Client: Which surface of the target does this nanobody cover?

Consultant: A mostly helical patch and an adjoining loop on a DUF357 domain-containing protein from the TACK group. All structures and outcomes here are computed, not measured.

Client: Here is the target: MEADLVRRGLEELIRSIDLELAKTEVRLTAIAEKFGLSSWKELENFFKRGIDNPEIDLAWAEYCYLKDRRESLLKDRERAFQLLSRG

And the starting nanobody: EVQLLESGGGLVQPGGSLRLSCAASGFTISTSHMSWVRQAPGKGPEWVSGINGTTGKPYYARSVKGRFTISRDNSKNTLYLQMNSLRAEDTAVYYCARTLGDFPEALSDESLDYRGQGTLVTVSS

Predicted structure:
């Protein structure tokens, strides 16, 4: 009874995290498309080229933010799964 | 009414330091997404630093990372920008703004809520 409520809550949390992960990856892809890249995974190397440009500096900061957000979401997702397996 | 008041600018030699303040009223800084933006004379705006209101995590433009630190004092409802190792290219009017999303995608009024007059920082020998 209490365990069933906790399980449902954790499952709902995981669904919410998956939505946020999808939104985060859409935003990363949008940055990559702005600079003509085929994948957001190319952004790290793109930014290492050291081009001094205010537009690129803003995009780099947004990329850093979105990577941090994605990593945090993945950690929270893993934790929720661990708690779900206990219950 | 939402208000932002920037202060702490001045004239400083290269290598020097300044701390800018942004006093807020009409909303709570400690839970808000906030940004510092600067505009050099005759140039377009440039995003400098921001803080995520949900996580409290700071973010910096590459040109200032390692030299500038954004912070908040919740008891004073004030945002700060500590600027160290200042260079001539840091000369600008500095504005604080509420970031209307979790991160500014542009520097226009659609992304940033500018309310103050800014504070002038001049870095000169």
């Amino acid at each position: 009874m209490e365990a069933d409520l906790v399980r449902r809550g954790l499952e709902e949390l995981i669904r919410s995290i998956d939505l946020e992960l999808a939104k985060t990856e859409v935003r990363l892809t949008a940055i990559a498309e702005k600079f003509g890249l085929s994948s957001w995974k190319e952004l790290e190397n793109f930014f290492k080229r050291g081009i001094d440009n205010p537009e690129i500096d803003l995009a780099w900061a947004e990329y850093c933010y979105l990577k941090d957000r994605r990593e945090s979401l993945l950690k929270d997702r893993e934790r929720a799964f661990q708690l779900l397996s206990r219950g | 009414e939402v208000q932002l008041l920037e202060s702490g600018g001045g004239l400083v030699q290269p290598g020097g330091s300044l701390r800018l303040s942004c006093a807020a009223s009409g909303f709570t800084i400690s839970t808000s997404h906030m940004s510092w933006v600067r505009q050099a004379p005759g140039k377009g705006p440039e995003w400098v630093s921001g803080i995520n209101g949900t996580t409290g995590k700071p973010y910096y433009a590459r040109s200032v990372k390692g030299r500038f630190t954004i912070s908040r004092d919740n008891s004073k409802n004030t945002l700060y920008l500590q600027m160290n190792s200042l260079r001539a290219e840091d000369t600008a009017v500095y504005y604080c703004a509420r970031t209307l999303g979790d991160f500014p995608e542009a520097l226009s009024d659609e992304s940033l809520d500018y309310r103050g007059q800014g504070t002038l920082v001049t870095v000169s020998s």

Consultant: Numbering is sequential along each chain, not by antibody convention. Initially, the binder's Trp47, Tyr59, Phe103 and Leu107 cover the target's Leu58, Ala61, Glu62 and Tyr65, with salt bridges nearby. Each design is compared with the best so far, the reference.

Client: Any binding benefit from phenylalanine in place of Asp102, in CDR3?

Consultant: None; it's a large predicted liability. Aspartate forms a salt bridge with the target's Arg27 and a hydrogen bond with Tyr65. Phenylalanine can form neither, and no reliable complex emerges.

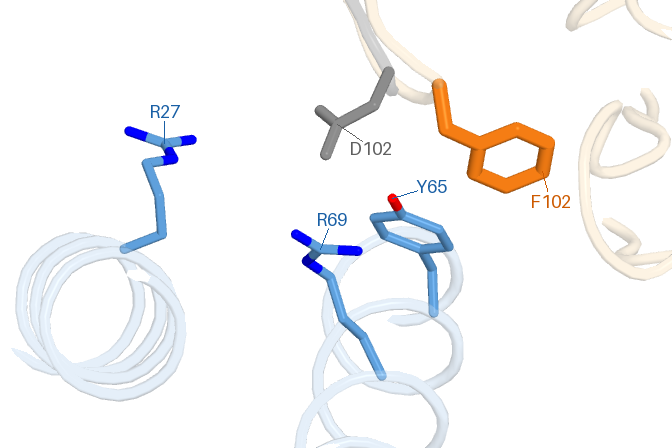
Phenylalanine (orange) in place of Asp102 (gray), with target Arg27, Tyr65 and Arg69 (blue). In every panel, a dashed line is a polar contact in that particular model; the description keeps to bonds found in a majority of the models.

Client: What does phenylalanine in place of Leu107, in CDR3, do to complex formation?

Consultant: It is predicted to favor it strongly. Leucine reaches only the target's Leu58, while the ring also covers Ala61, Glu62 and Tyr65, probably filling this patch better. The binder's Tyr59 and Arg62 gain contacts, although its Asp102 loses hold of target Arg27 and Tyr65. This becomes the reference.

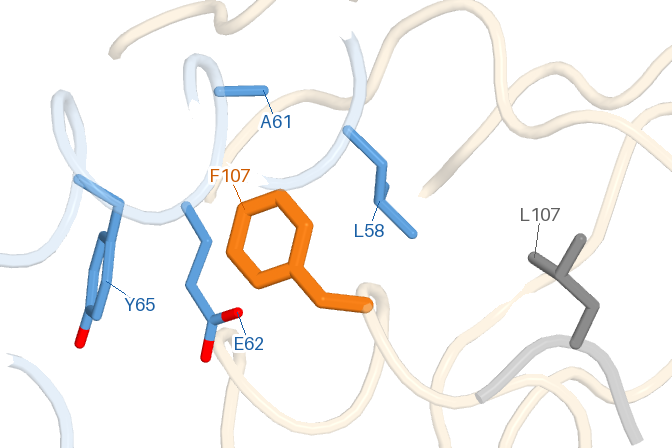
Phenylalanine in place of Leu107, superimposed, with target Leu58, Ala61, Glu62 and Tyr65.

Client: How does arginine in place of Phe107 change affinity?

Consultant: It probably lowers it sharply, and the binder's placement becomes uncertain. Despite the target's nearby Glu62, a charged side chain seems a poor cover for Leu58 and Ala61.

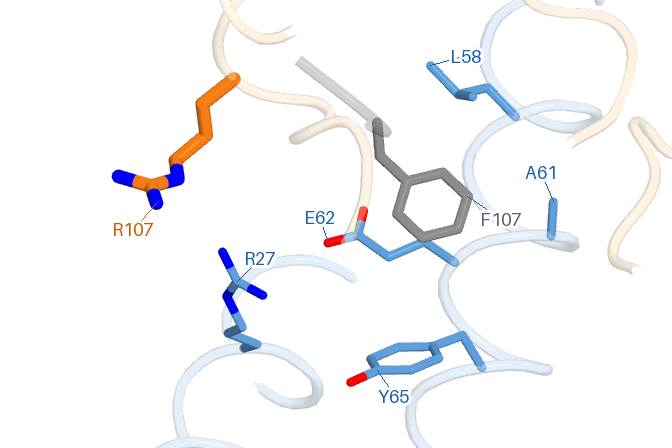
Arginine in place of Phe107, superimposed, with target Leu58, Ala61, Glu62 and Tyr65.

Client: Does tryptophan in place of Phe107 improve binding, or is it a liability?

Consultant: It's a serious predicted liability, with no dependable docking. The larger ring may not fit where phenylalanine lies, between the target's Leu58 and Tyr65.

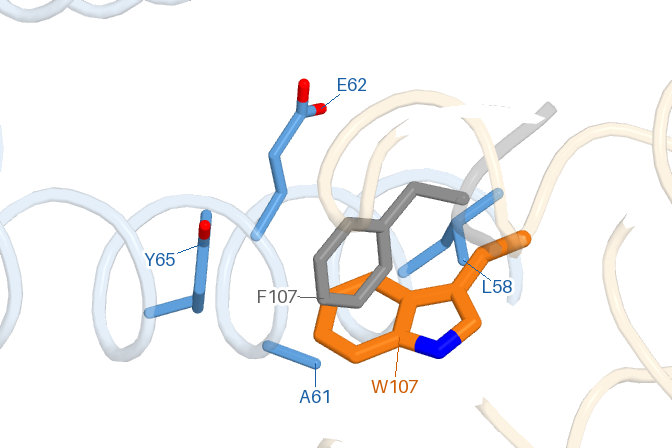
Tryptophan in place of Phe107, with target Leu58, Ala61, Glu62 and Tyr65.

Client: Does arginine in place of Tyr59, in CDR2, enhance binding?

Consultant: No, predicted binding falls steeply. Tyrosine lies against the target's Cys64, Tyr65 and Asp68, hydrogen-bonding to the last. Arginine could pair with that aspartate, but no convincing complex forms, perhaps for want of the ring.

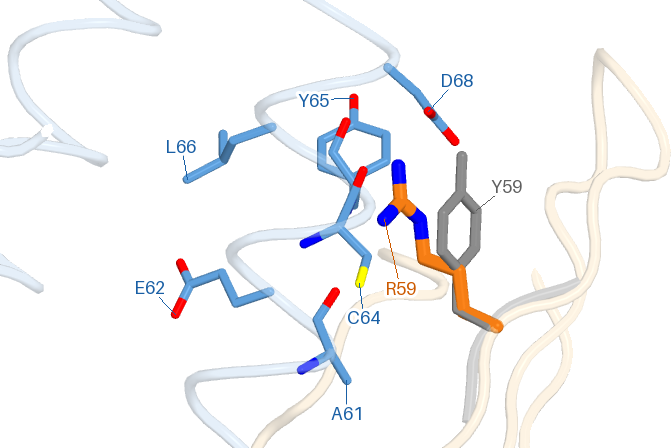
Arginine in place of Tyr59, superimposed, with target Cys64, Tyr65 and Asp68.

Client: If the reference acquires lysine in place of Phe103, in CDR3, which way does binding move?

Consultant: Far downward, the predictions say. In the reference, Phe103 rests on the target's Tyr65. A flexible, charged chain presumably cannot replace that flat face, and the binding mode is unresolved.

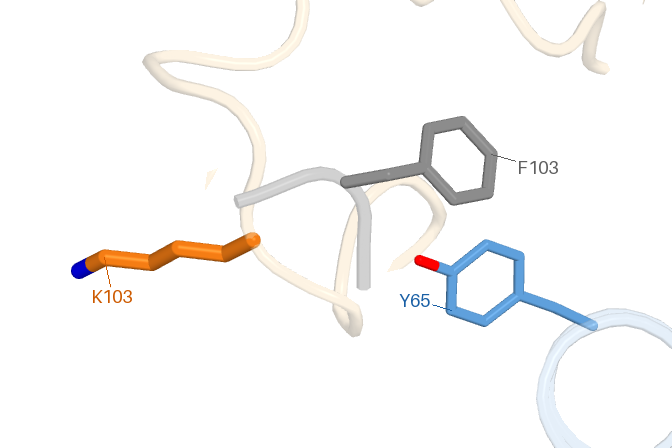
Lysine in place of Phe103, with target Tyr65.

Client: Any benefit from phenylalanine in place of Tyr59?

Consultant: None; expect a large loss, with no trustworthy arrangement. Only the hydroxyl is removed, which suggests that its hydrogen bond to the target's Asp68 matters and the ring alone is insufficient.

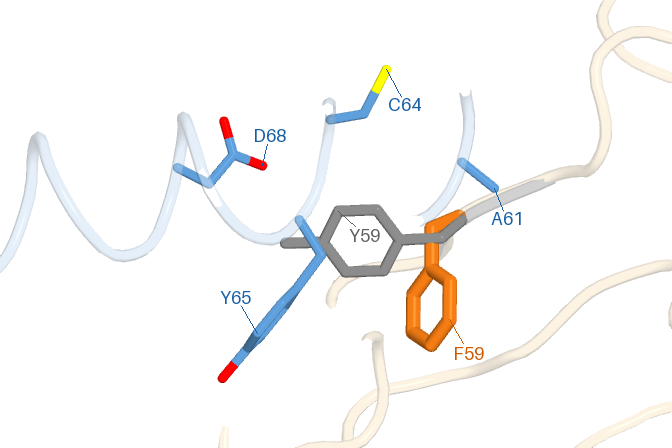
Phenylalanine in place of Tyr59, superimposed, with target Cys64, Tyr65 and Asp68.

Client: Predict the outcome of leucine in place of Phe103.

Consultant: Complex formation is predicted to be strongly disfavored, and its geometry is unclear. Leucine is still hydrophobic, so the contact with target Tyr65 may depend on shape too.

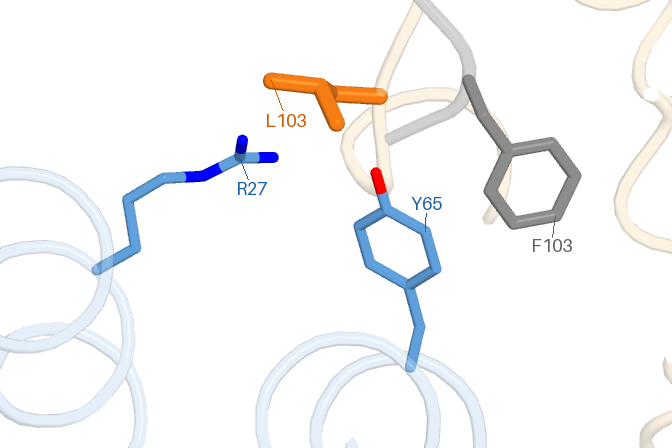
Leucine in place of Phe103, with target Arg27 and Tyr65.

Client: How does alanine in place of His33, in CDR1, change affinity?

Consultant: Computed affinity drops greatly, and the binder has no settled position. His33 makes no consistent target contact, so contacts don't explain this. It might support the binding loops.

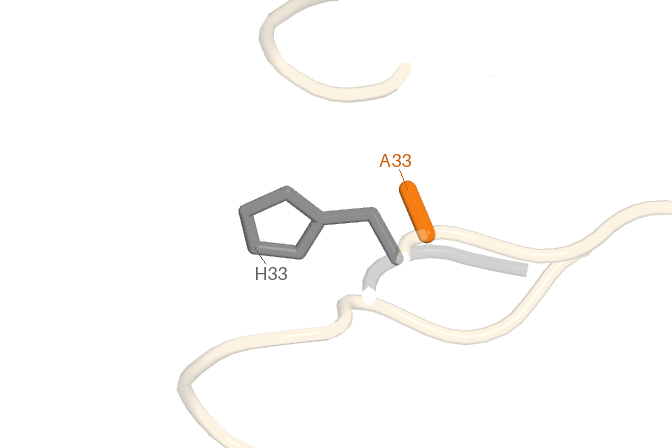
Alanine in place of His33, with no target residue close enough to draw.

Client: Is glycine in place of Phe103 an improvement or a liability?

Consultant: A major predicted liability, leaving the docking doubtful. Glycine removes the side chain that meets the target's Tyr65 and may also loosen CDR3.

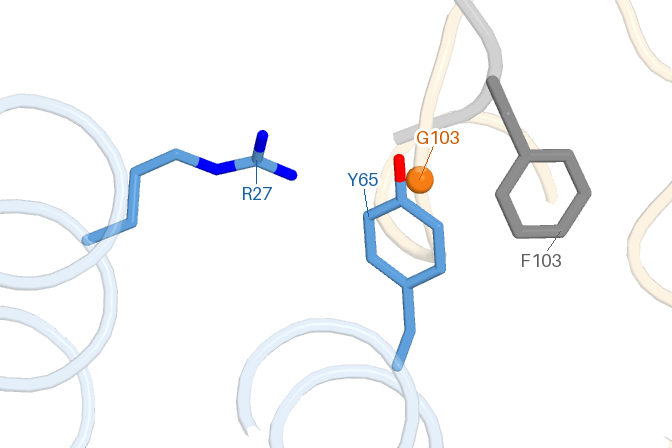
Glycine in place of Phe103, with target Arg27 and Tyr65.

Client: Does leucine in place of Asn52, in CDR2, enhance binding?

Consultant: No, it greatly reduces modelled binding, with no reliable fit. Asparagine only grazes the target's Tyr65, too little to explain the loss.

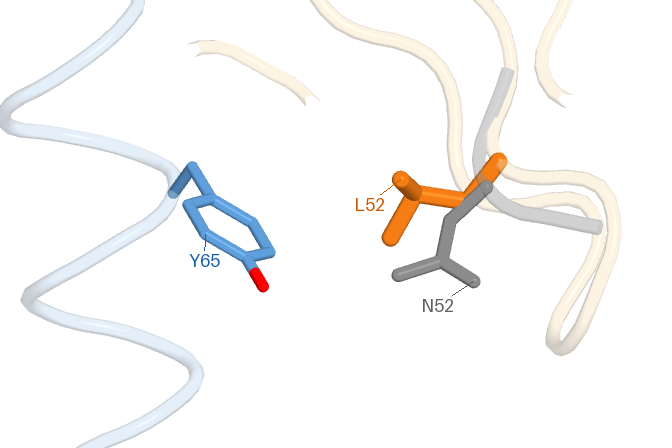
Leucine in place of Asn52, with target Tyr65.

Client: Suppose the reference takes asparagine in place of Phe107. Where does binding go?

Consultant: Steeply downward, by prediction. The small polar side chain leaves the target's Leu58, Ala61, Glu62 and Tyr65 and merely brushes Lys34. The binder shifts: its Asp102 regains target Arg27, and its Glu46 and Ala106 find contacts, but its Tyr59 and Arg62 lose some of theirs.

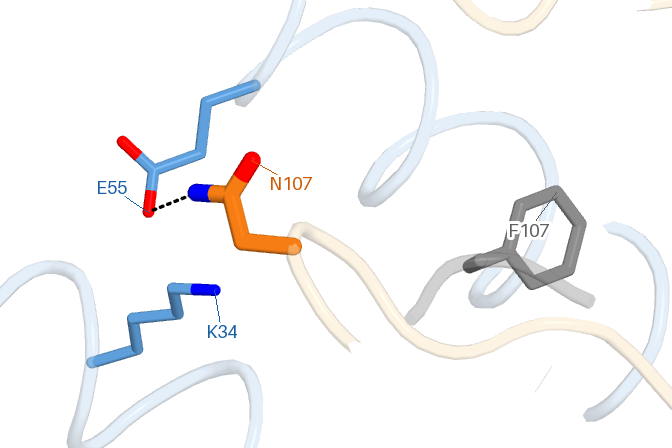
Asparagine in place of Phe107, superimposed, with target Lys34 and Glu55.

Client: Any binding benefit from tyrosine in place of Phe103?

Consultant: None; it's predicted to be far worse, with an ill-defined complex. The ring that meets target Tyr65 remains, so the added hydroxyl may be hard to accommodate.

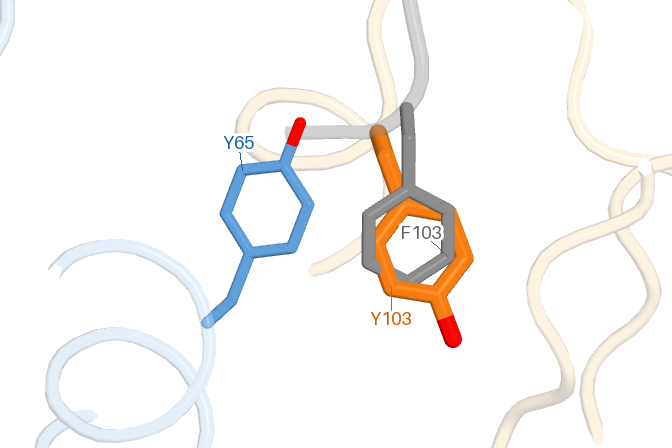
Tyrosine in place of Phe103, with target Tyr65.

Client: What is the forecast for tyrosine in place of Pro104, in CDR3?

Consultant: Complex formation is predicted to be favored. Proline touches the target's Arg27 and Tyr65. Tyrosine keeps both, reaches Leu66 and Glu62, and hydrogen-bonds to the latter, which plausibly explains the gain. The binder's Asp102 also recovers its salt bridge to Arg27, and its Glu46 no longer sits near the target's like-charged Asp57. This design, retaining Phe107, becomes the reference.

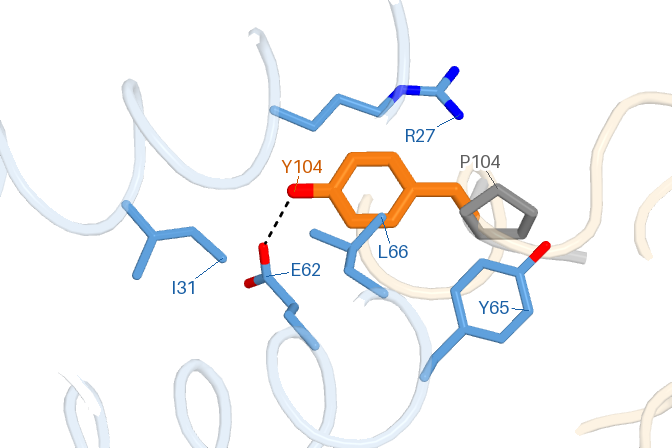
Tyrosine in place of Pro104, with target Arg27, Ile31, Glu62, Tyr65 and Leu66.

Client: How does tyrosine in place of Asp102 change affinity?

Consultant: It is expected to lower it greatly, and no clear binding mode remains. As with phenylalanine here, losing the charge that pairs with target Arg27 may be responsible, as may the added bulk.

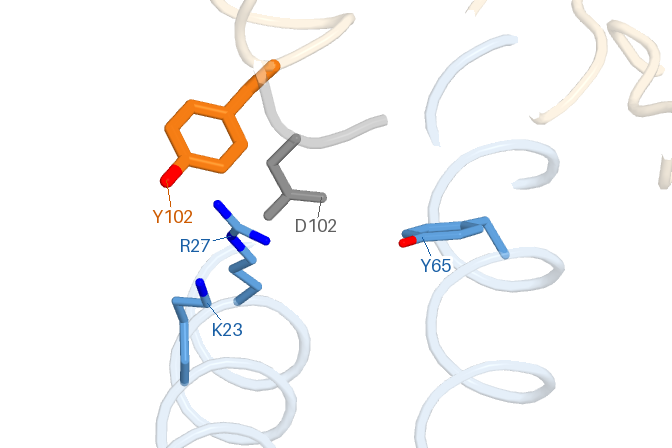
Tyrosine in place of Asp102, superimposed, with target Lys23, Arg27 and Tyr65.

Client: Does aspartate in place of Phe103 help or hurt?

Consultant: It hurts predicted binding badly, and the placement is unreliable. A short, charged group probably prefers water to the target's Tyr65 ring.

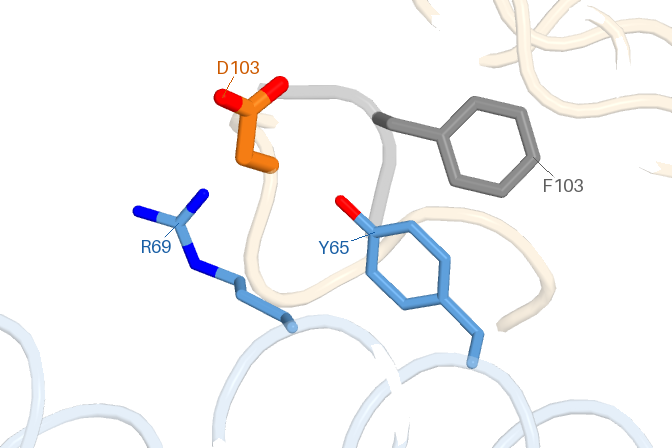
Aspartate in place of Phe103, with target Tyr65 and Arg69.

Client: Does isoleucine in place of Phe103 enhance binding?

Consultant: No, computed binding is much weaker, without a credible complex. Like leucine, this branched chain apparently cannot reproduce phenylalanine's fit against target Tyr65.

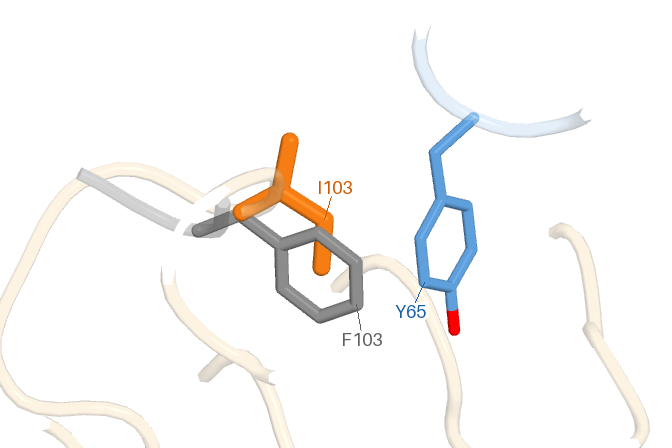
Isoleucine in place of Phe103, with target Tyr65.

Client: Which design is best overall?

Consultant: The one with two mutations, phenylalanine in place of Leu107 and tyrosine in place of Pro104. It is predicted to bind far better than the start, through a confidently modelled interface.

Its sequence: EVQLLESGGGLVQPGGSLRLSCAASGFTISTSHMSWVRQAPGKGPEWVSGINGTTGKPYYARSVKGRFTISRDNSKNTLYLQMNSLRAEDTAVYYCARTLGDFYEAFSDESLDYRGQGTLVTVSS

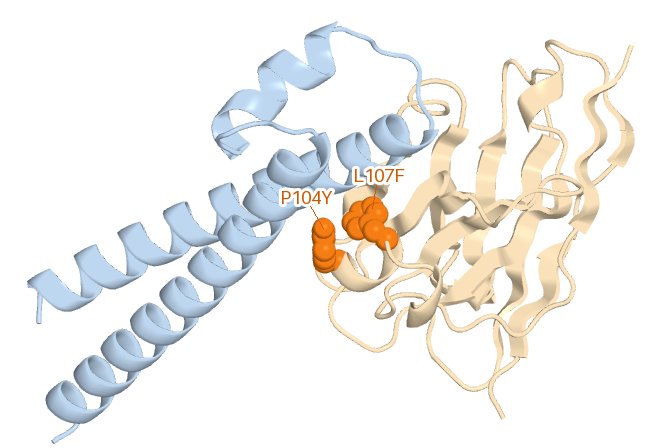
The final complex, with the target pale blue, the binder pale orange, and its Tyr104 and Phe107 side chains as orange spheres.

Client: So what does this target want from a binder?

Consultant: The predictions favor well-fitted aromatic rings around the target's Tyr65. The binder supplies Phe107 over Leu58 and Ala61, Phe103 against Tyr65 itself, and Tyr59 and Tyr104, whose hydroxyls suit the target's Asp68 and Glu62. They also favor keeping the binder's Asp102 opposite target Arg27.

Other modelled contacts are untested by mutation. The binder's Lys57 and Arg62 form salt bridges with target Asp68 and Asp57, and Arg62 also hydrogen-bonds to the target's backbone. The binder's Trp47 covers Leu58 and Ala61, and its Lys65 lies on target Trp60.

The predictions argue against charged, small polar or oversized side chains at binder position 107, aromatics at 102, and every replacement tried for Phe103 or Tyr59, even a change of one hydroxyl. They also favor keeping the binder's His33 and Asn52, since a residue with little target contact can still matter.